# Nanobody variants against a bacterial bAvd-like protein

The target is a bacterial bAvd-like domain-containing protein.

Target sequence: MCAKVYPHQNFYAKSKQTAHDTPLFRATYKLYLAWYRHCQIIPKKDRFAIGQKTENLLLEIMTLVVAAYHTKDASRKREILFQINLKSESVKILFRLAKDVRAIEQQHYIDYESRLQEIGKMIGGWIRQTQSSSIG

Starting nanobody, numbered sequentially rather than by an antibody scheme: QVQLVESGGGMVQPGGSLRLSCAASGFTFSKADMSWVRRAPGKGPEWVSDILSFLSIPYYADSVKGRFTISRDNAKNTLYLQMNSLKPEDTALYYCVKEELLLNSILSSWGQGTQVTVSS

The predicted pose of the binder on its target:
């Protein structure tokens, strides 16, 4: 019997929708989980510099996503999303530095960059959504 | 088209073991984060385990830690759940799940599930 795939968000979030149910939060949360475990195996000196700074930025992004989710004013929401975008660019720089100083391997850097590219698309999409709603 | 087909369920006595498999197709399996979710009779879905594509890092619900092991074989496009020390409360329909994160929504692709029944 071939299983029918039904791509429907409502199955998981139907009875309770929170900021945690946004794709941007989920993508950032998964990136944090990956980095948290990876950081435990990189050299100690890199953990206190690149490692901790990257971890802190990812936590700040998640906090800002929650704030953006609960903000109704489109202009204020865009300001928060711009802050998320700036911090995401900072994470991109830190991943590149981690690769350049060989704290992480090339294949891991490529995976992290792929995840950040998707996050960037989600941020951009959300920003555009706030602009379309206000032009209505 | 995403297809997920679970197998390996059945009836076992408490303390027994089962290994579930999920054959995946229609997407780049090696780049996907995958999950097992179960639904016990009369209850809503309960997350069991995740495995990230990155380093195959696993995560487990507290109720299954130390008993269940999630793994993946990217060459065979197959997700596994090894279930040991099974308890009656593990009785459920077990689903292989792929989440796809879109711009402003989350799509979940589910298989039809495989039944696990733990009873004397």
């Amino acid at each position: 019997m071939c299983a029918k795939v039904y791509p429907h968000q409502n199955f998981y979030a139907k009875s309770k929708q929170t900021a945690h149910d946004t794709p941007l939060f989920r993508a950032t949360y998964k990136l944090y989980l990956a980095w948290y475990r990876h950081c435990q195996i990189i050299p100690k000196k890199d953990r206190f510099a690149i490692g901790q700074k990257t971890e802190n930025l990812l936590l700040e992004i998640m906090t800002l996503v929650v704030a953006a989710y609960h903000t109704k004013d489109a202009s204020r929401k865009r300001e928060i999303l711009f802050q998320i975008n700036l911090k995401s660019e900072s994470v991109k720089i830190l991943f590149r530095l981690a690769k350049d100083v060989r704290a992480i391997e090339q294949q891991h850097y490529i995976d992290y960059e792929s995840r950040l590219q998707e996050i960037g698309k989600m941020i951009g999409g959300w920003i555009r959504q706030t602009q379309s709603s206000s032009i209505g | 088209q995403v297809q997920l087909v679970e197998s390996g369920g059945g009836m076992v006595q408490p303390g027994g073991s089962l290994r579930l498999s999920c054959a995946a197709s229609g997407f780049t399996f090696s780049k996907a984060d995958m999950s097992w979710v179960r639904r016990a009779p009369g209850k809503g879905p309960e997350w069991v385990s995740d495995i990230l594509s990155f380093l195959s890092i696993p995560y487990y619900a507290d109720s299954v830690k130390g008993r269940f092991t999630i793994s993946r074989d990217n060459a065979k496009n197959t997700l596994y759940l090894q279930m040991n020390s099974l308890k009656p409360e593990d009785t459920a329909l077990y689903y292989c799940v792929k989440e796809e994160l879109l711009l402003n929504s989350i799509l979940s692709s589910w298989g039809q599930g495989t039944q696990v029944t733990v009873s004397s």

All structures and binding effects here come from computation, not measurement.

Q: What is the predicted consequence of the nanobody substitution S105N for target engagement?

A: Probably no change, so the starting design remains the baseline, the best design so far. Serine and asparagine at this CDR3 position both only graze target P23. Framework residues V37 and W110 lose their packing against target Y12, at no evident cost.

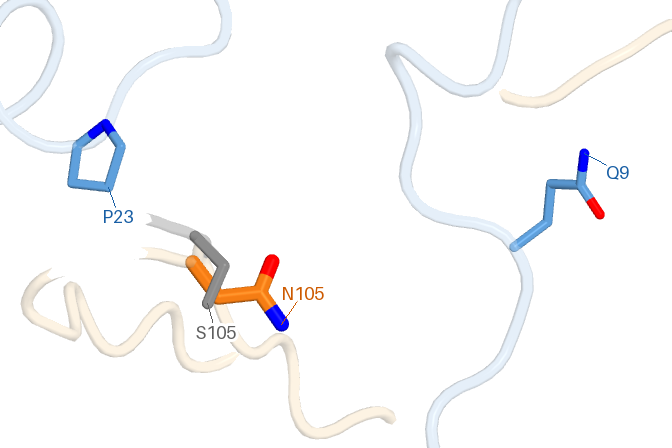
S105N near target Q9 and P23, with the old side chain in gray, the new one in orange and target residues in blue. Dashes in these pictures mark polar contacts in a single prediction; some don't hold up in repeat predictions, and the text doesn't count them.

Q: Is the interaction likely to be reinforced by S105G?

A: No, likely left as is, and the baseline stays. Glycine, like serine, only brushes target P23. The nanobody shifts, and its W110 trades target Y12 for Y6. The side chain at 105 seems to contribute little.

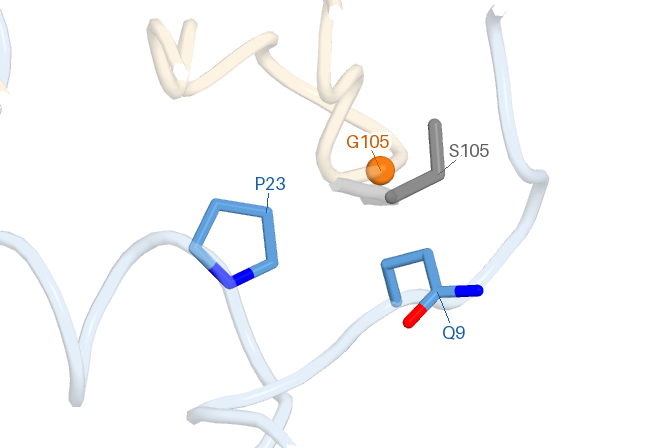
S105G beside target Q9 and P23.

Q: Does the L52F/P58Q variant bind less well than the baseline?

A: No, it is predicted to bind far better and becomes the baseline. In CDR2, L52 rests against target L33 and A34, and phenylalanine extends that contact to K30. Position 58 goes from a backbone hydrogen bond with target R37 to a glancing touch. Nearby, binder D33, L55 and I57 gain packing against target K30, H38 and A34, respectively, while binder F54 leaves H38 and binder E99 loses its salt bridge to K30. A ring covering the lysine's hydrocarbon stem is a plausible benefit, but this variant cannot separate the substitutions.

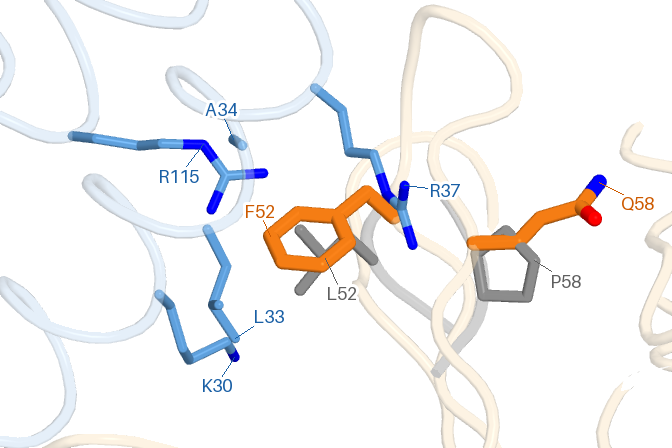
L52F/P58Q with target K30, L33, A34, R37 and R115.

Q: If the baseline acquires D33Q, which direction does binding move?

A: Sharply downward, most likely. Binder D33, in CDR1, lies against target K30 and forms salt bridges with K30 and R115. With glutamine, no reliable binding arrangement emerges. An amide can make hydrogen bonds but has no charge, which suggests that this basic patch needs an acidic partner.

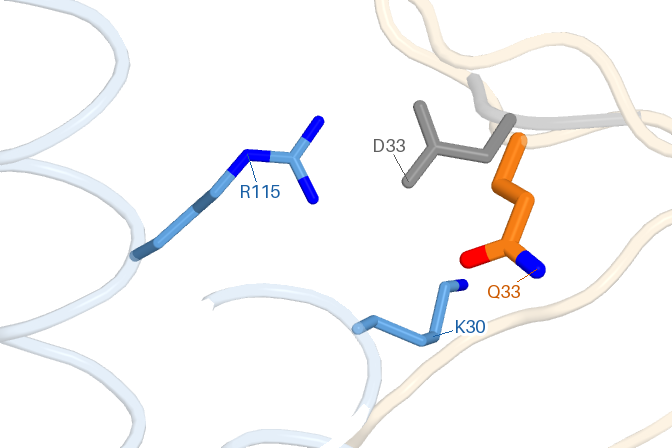
D33Q overlaid on the baseline pose, near target K30 and R115.

Q: Good or bad for binding: N104F?

A: Good, by prediction, and it is carried forward. N104 in CDR3 only skims target P23, whereas phenylalanine settles against G125 and Q129 on a target helix. Glycine's lack of a side chain leaves helix surface open, which may suit a broad hydrophobic group. The gain comes even though binder L103 loses contact with target M122.

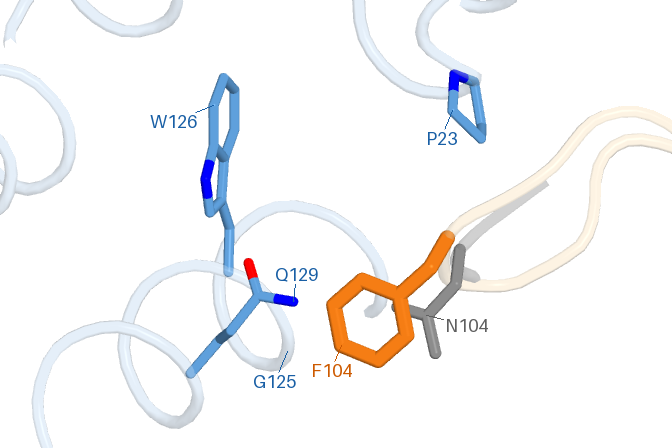
N104F with target P23, G125, W126 and Q129.

Q: What should F52L do to target engagement?

A: Probably weaken it, so F52 stays. Phenylalanine spans target K30, L33 and A34, while leucine here retains only K30. Because binder Q58 is still present, this variant isolates position 52 and suggests that the ring's coverage is useful in this baseline.

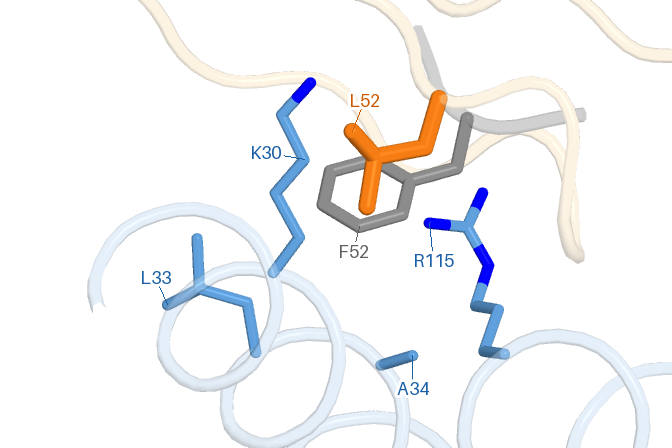
F52L beside target K30, L33, A34 and R115.

Q: Is L102V/I106E likely to reinforce the interaction?

A: No, it likely undermines it severely. In the baseline's CDR3, L102 makes only faint contact with target P23 and M122, while I106 nestles against D21, T22, P23 and R26. The variant cannot be placed on the target with confidence. Replacing a hydrophobic contact with a negative charge near target D21 could be costly, but the valine may share the blame.

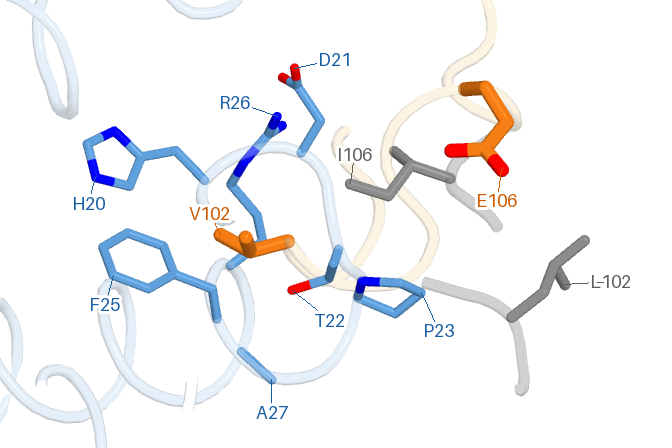
L102V/I106E overlaid on the baseline pose, around target D21, T22, P23 and R26.

Q: Does the D33E/I106L variant bind less well than the baseline?

A: Yes, far less well, according to the prediction. Binder D33 normally pairs with target K30 and R115, and binder I106 fits against D21, T22, P23 and R26. The variant gives no dependable complex to compare. Both substitutions preserve chemical character, so side-chain length or branching probably matters at one or both positions.

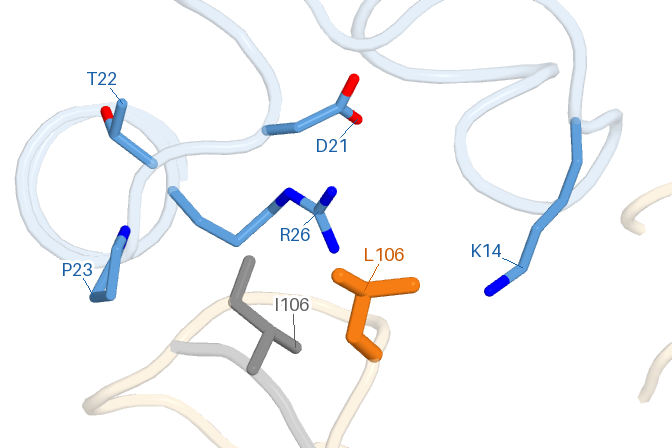
The I106L substitution overlaid on the baseline pose, near target D21, T22, P23 and R26.

Q: Suppose the baseline acquires E99Q. Which way would binding move?

A: Most likely a long way down. E99 in CDR3 forms a salt bridge with target R26, and also leans on and hydrogen bonds to target Y12. With glutamine, the nanobody's placement becomes uncertain. The side chains are nearly the same size and shape, so the lost charge is the likeliest cause.

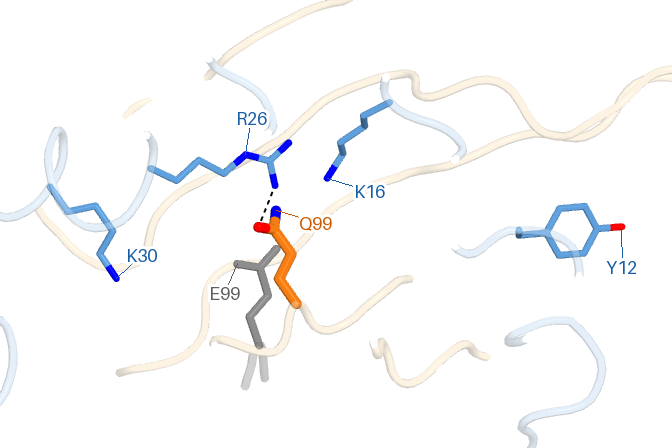
E99Q with target Y12, K16, R26 and K30.

Q: Is F52H good or bad for binding?

A: Very bad, as modelled. Histidine keeps phenylalanine's contacts with target K30 and L33 but loses A34. That small difference hardly explains so large a drop. A smaller, more polar ring may be poorly suited to burial against this mostly hydrocarbon surface.

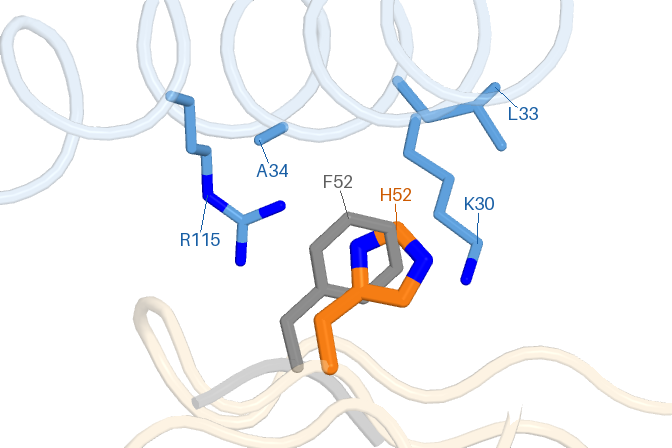
F52H next to target K30, L33, A34 and R115.

Q: What consequence would you predict for target engagement from F52L/F104M?

A: Probably much weaker engagement. Binder position 52 gives up its packing against target K30, L33 and A34, leaving marginal contact with K30 and R115. Methionine at 104 keeps target G125 and Q129 and adds W126. The nanobody also shifts, and its F54 comes away from target R115. The drop is larger than for F52L alone, so methionine appears to add to the harm in this pairing despite its new contact.

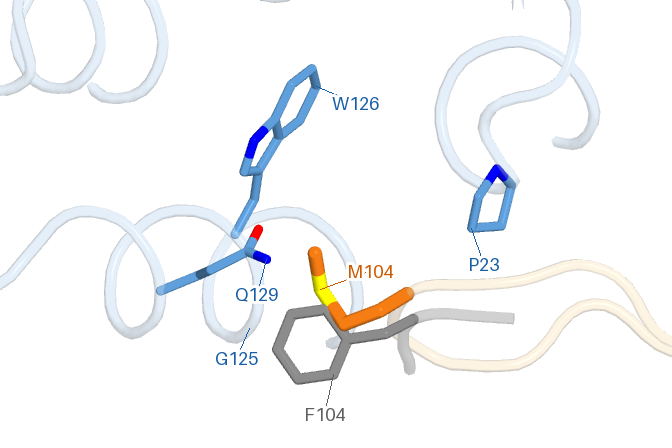
The F104M substitution with target P23, G125, W126 and Q129.

Q: Is the interaction likely to be reinforced by F54I?

A: Yes, likely reinforced, and this variant becomes the baseline. F54 in CDR2 contacts target A34, D111, Y112 and R115, and isoleucine exchanges A34 for H108 while keeping the rest. Binder S53 gains a hydrogen bond to target D111, and binder I57 reaches target H38. The smaller, branched side chain may let the loop seat more comfortably while keeping the site hydrophobic.

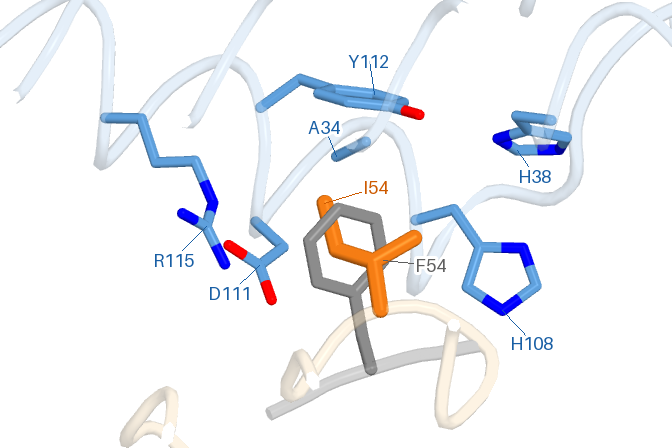
F54I among target A34, H38, H108, D111, Y112 and R115.

Q: Does the L55N variant bind less well than this baseline?

A: Yes, it is expected to bind less well. L55 in CDR2 lies against target H38 and H108. Asparagine keeps H108 and hydrogen bonds to it, but loses H38. Binder S53 loses its bond to target D111, and binder I54 and D33 stop packing against H108 and K30, respectively. Binder E99 regains a salt bridge to target K30, but the new polar contacts apparently cannot make up for the looser fit.

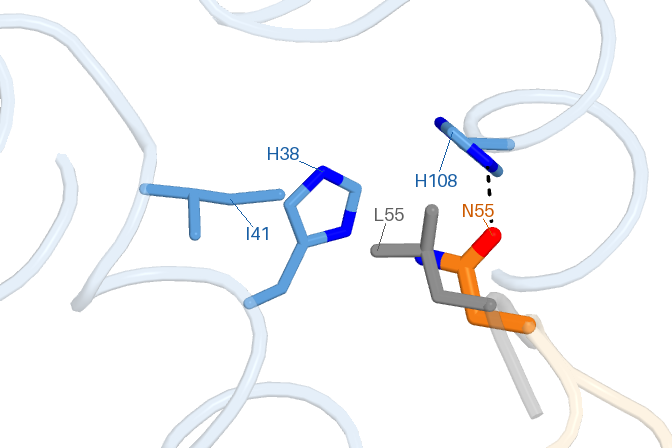
L55N near target H38, I41 and H108.

Q: If the baseline, now carrying I54, acquires F52L, where does binding go?

A: Probably nowhere; it stays about flat, and F52 is retained. Leucine holds target L33 and A34 but not K30. Binder D33 loses both its packing and its salt bridge with target K30, while binder E99 picks up a bridge to that lysine. Binder I57 leaves target H38. The ring's advantage seems to depend on its neighbours, since the same substitution is costly alongside binder F54.

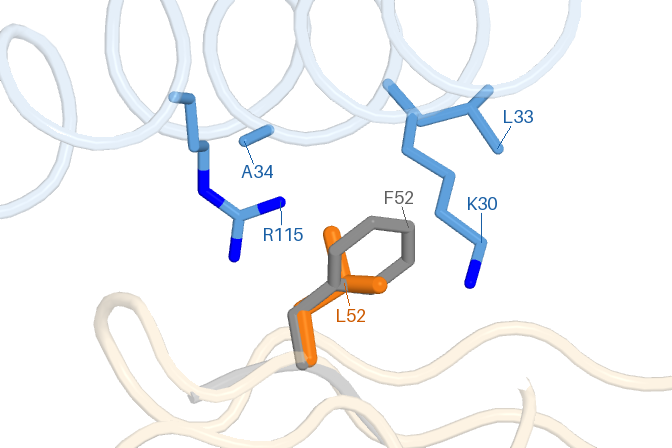
F52L in the I54 baseline, with target K30, L33, A34 and R115.

Q: Good or bad for binding: I54D?

A: Predicted to be very bad. Isoleucine sits against target H108, D111, Y112 and R115, whereas the aspartate variant has no trustworthy bound structure. Losing hydrophobic surface and bringing a carboxylate near target D111 probably outweigh any attraction to R115.

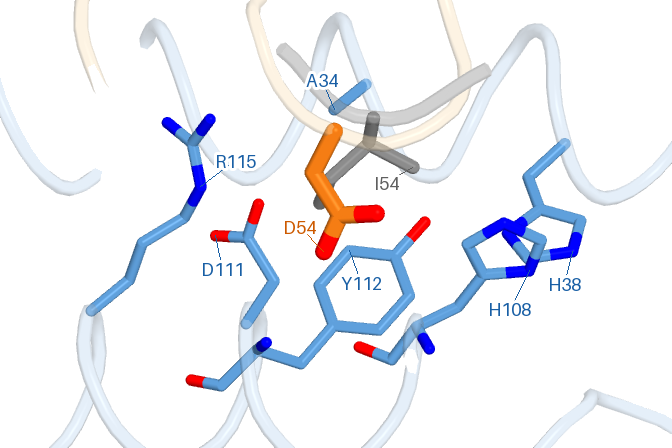
I54D overlaid on the baseline pose, among target H108, D111, Y112 and R115.

Q: How is F52L/I57Y expected to affect target engagement?

A: Engagement is probably weaker, and the baseline stands. Leucine keeps target A34 but loses K30 and L33. Tyrosine preserves the CDR2 isoleucine's contacts with target A34, R37 and H38 and adds a hydrogen bond to the H38 backbone. Binder I54 moves from target H108 to A34, and binder S53 loses its bond to D111. At target K30, binder D33 loses packing and E99 gains a salt bridge. Since F52L alone is neutral here, the bulky tyrosine, or its combination with leucine, may unsettle the loop.

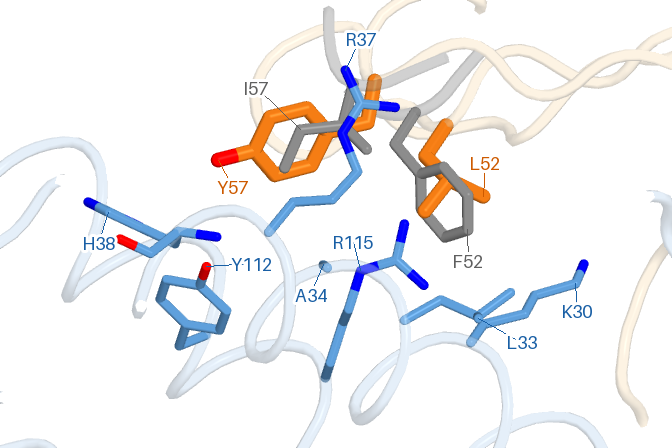
F52L/I57Y with target K30, L33, A34, R37 and H38.

The best design overall carries L52F/F54I/P58Q/N104F and is predicted to bind far better than the start, with a confidently modelled interface.

Final sequence: QVQLVESGGGMVQPGGSLRLSCAASGFTFSKADMSWVRRAPGKGPEWVSDIFSILSIQYYADSVKGRFTISRDNAKNTLYLQMNSLKPEDTALYYCVKEELLLFSILSSWGQGTQVTVSS

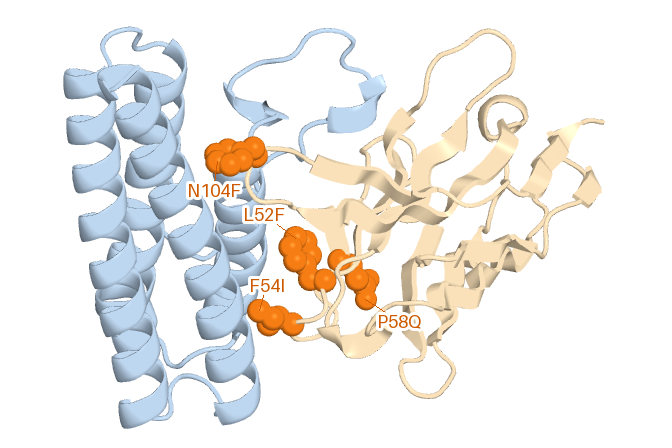
The whole final complex, with the target in pale blue, the nanobody in pale orange and the L52F/F54I/P58Q/N104F side chains as orange spheres.

The predictions favor a binder that meets this target's basic side chains with acids and covers the surrounding helices with fitted hydrophobic groups. The charged anchors are binder D33, facing target K30 and R115, and binder E99, facing target R26.

In CDR2, they favor phenylalanine at 52 against target K30, L33 and A34, although leucine does about as well alongside binder I54. Aliphatic side chains suit 54, 55 and 57, which together cover the surface around target H38, H108 and Y112. In CDR3, phenylalanine at 104 suits target G125 and Q129. Isoleucine at 106 seems worth keeping, though it is only tested in pairs, while 105 tolerates serine, asparagine or glycine. The separate contribution of binder Q58 is unknown.

The predictions argue against neutralizing either acidic anchor or putting polar side chains at binder positions 52, 54 and 55. They also discourage gaining a hydrogen bond at the expense of the surrounding loop's fit.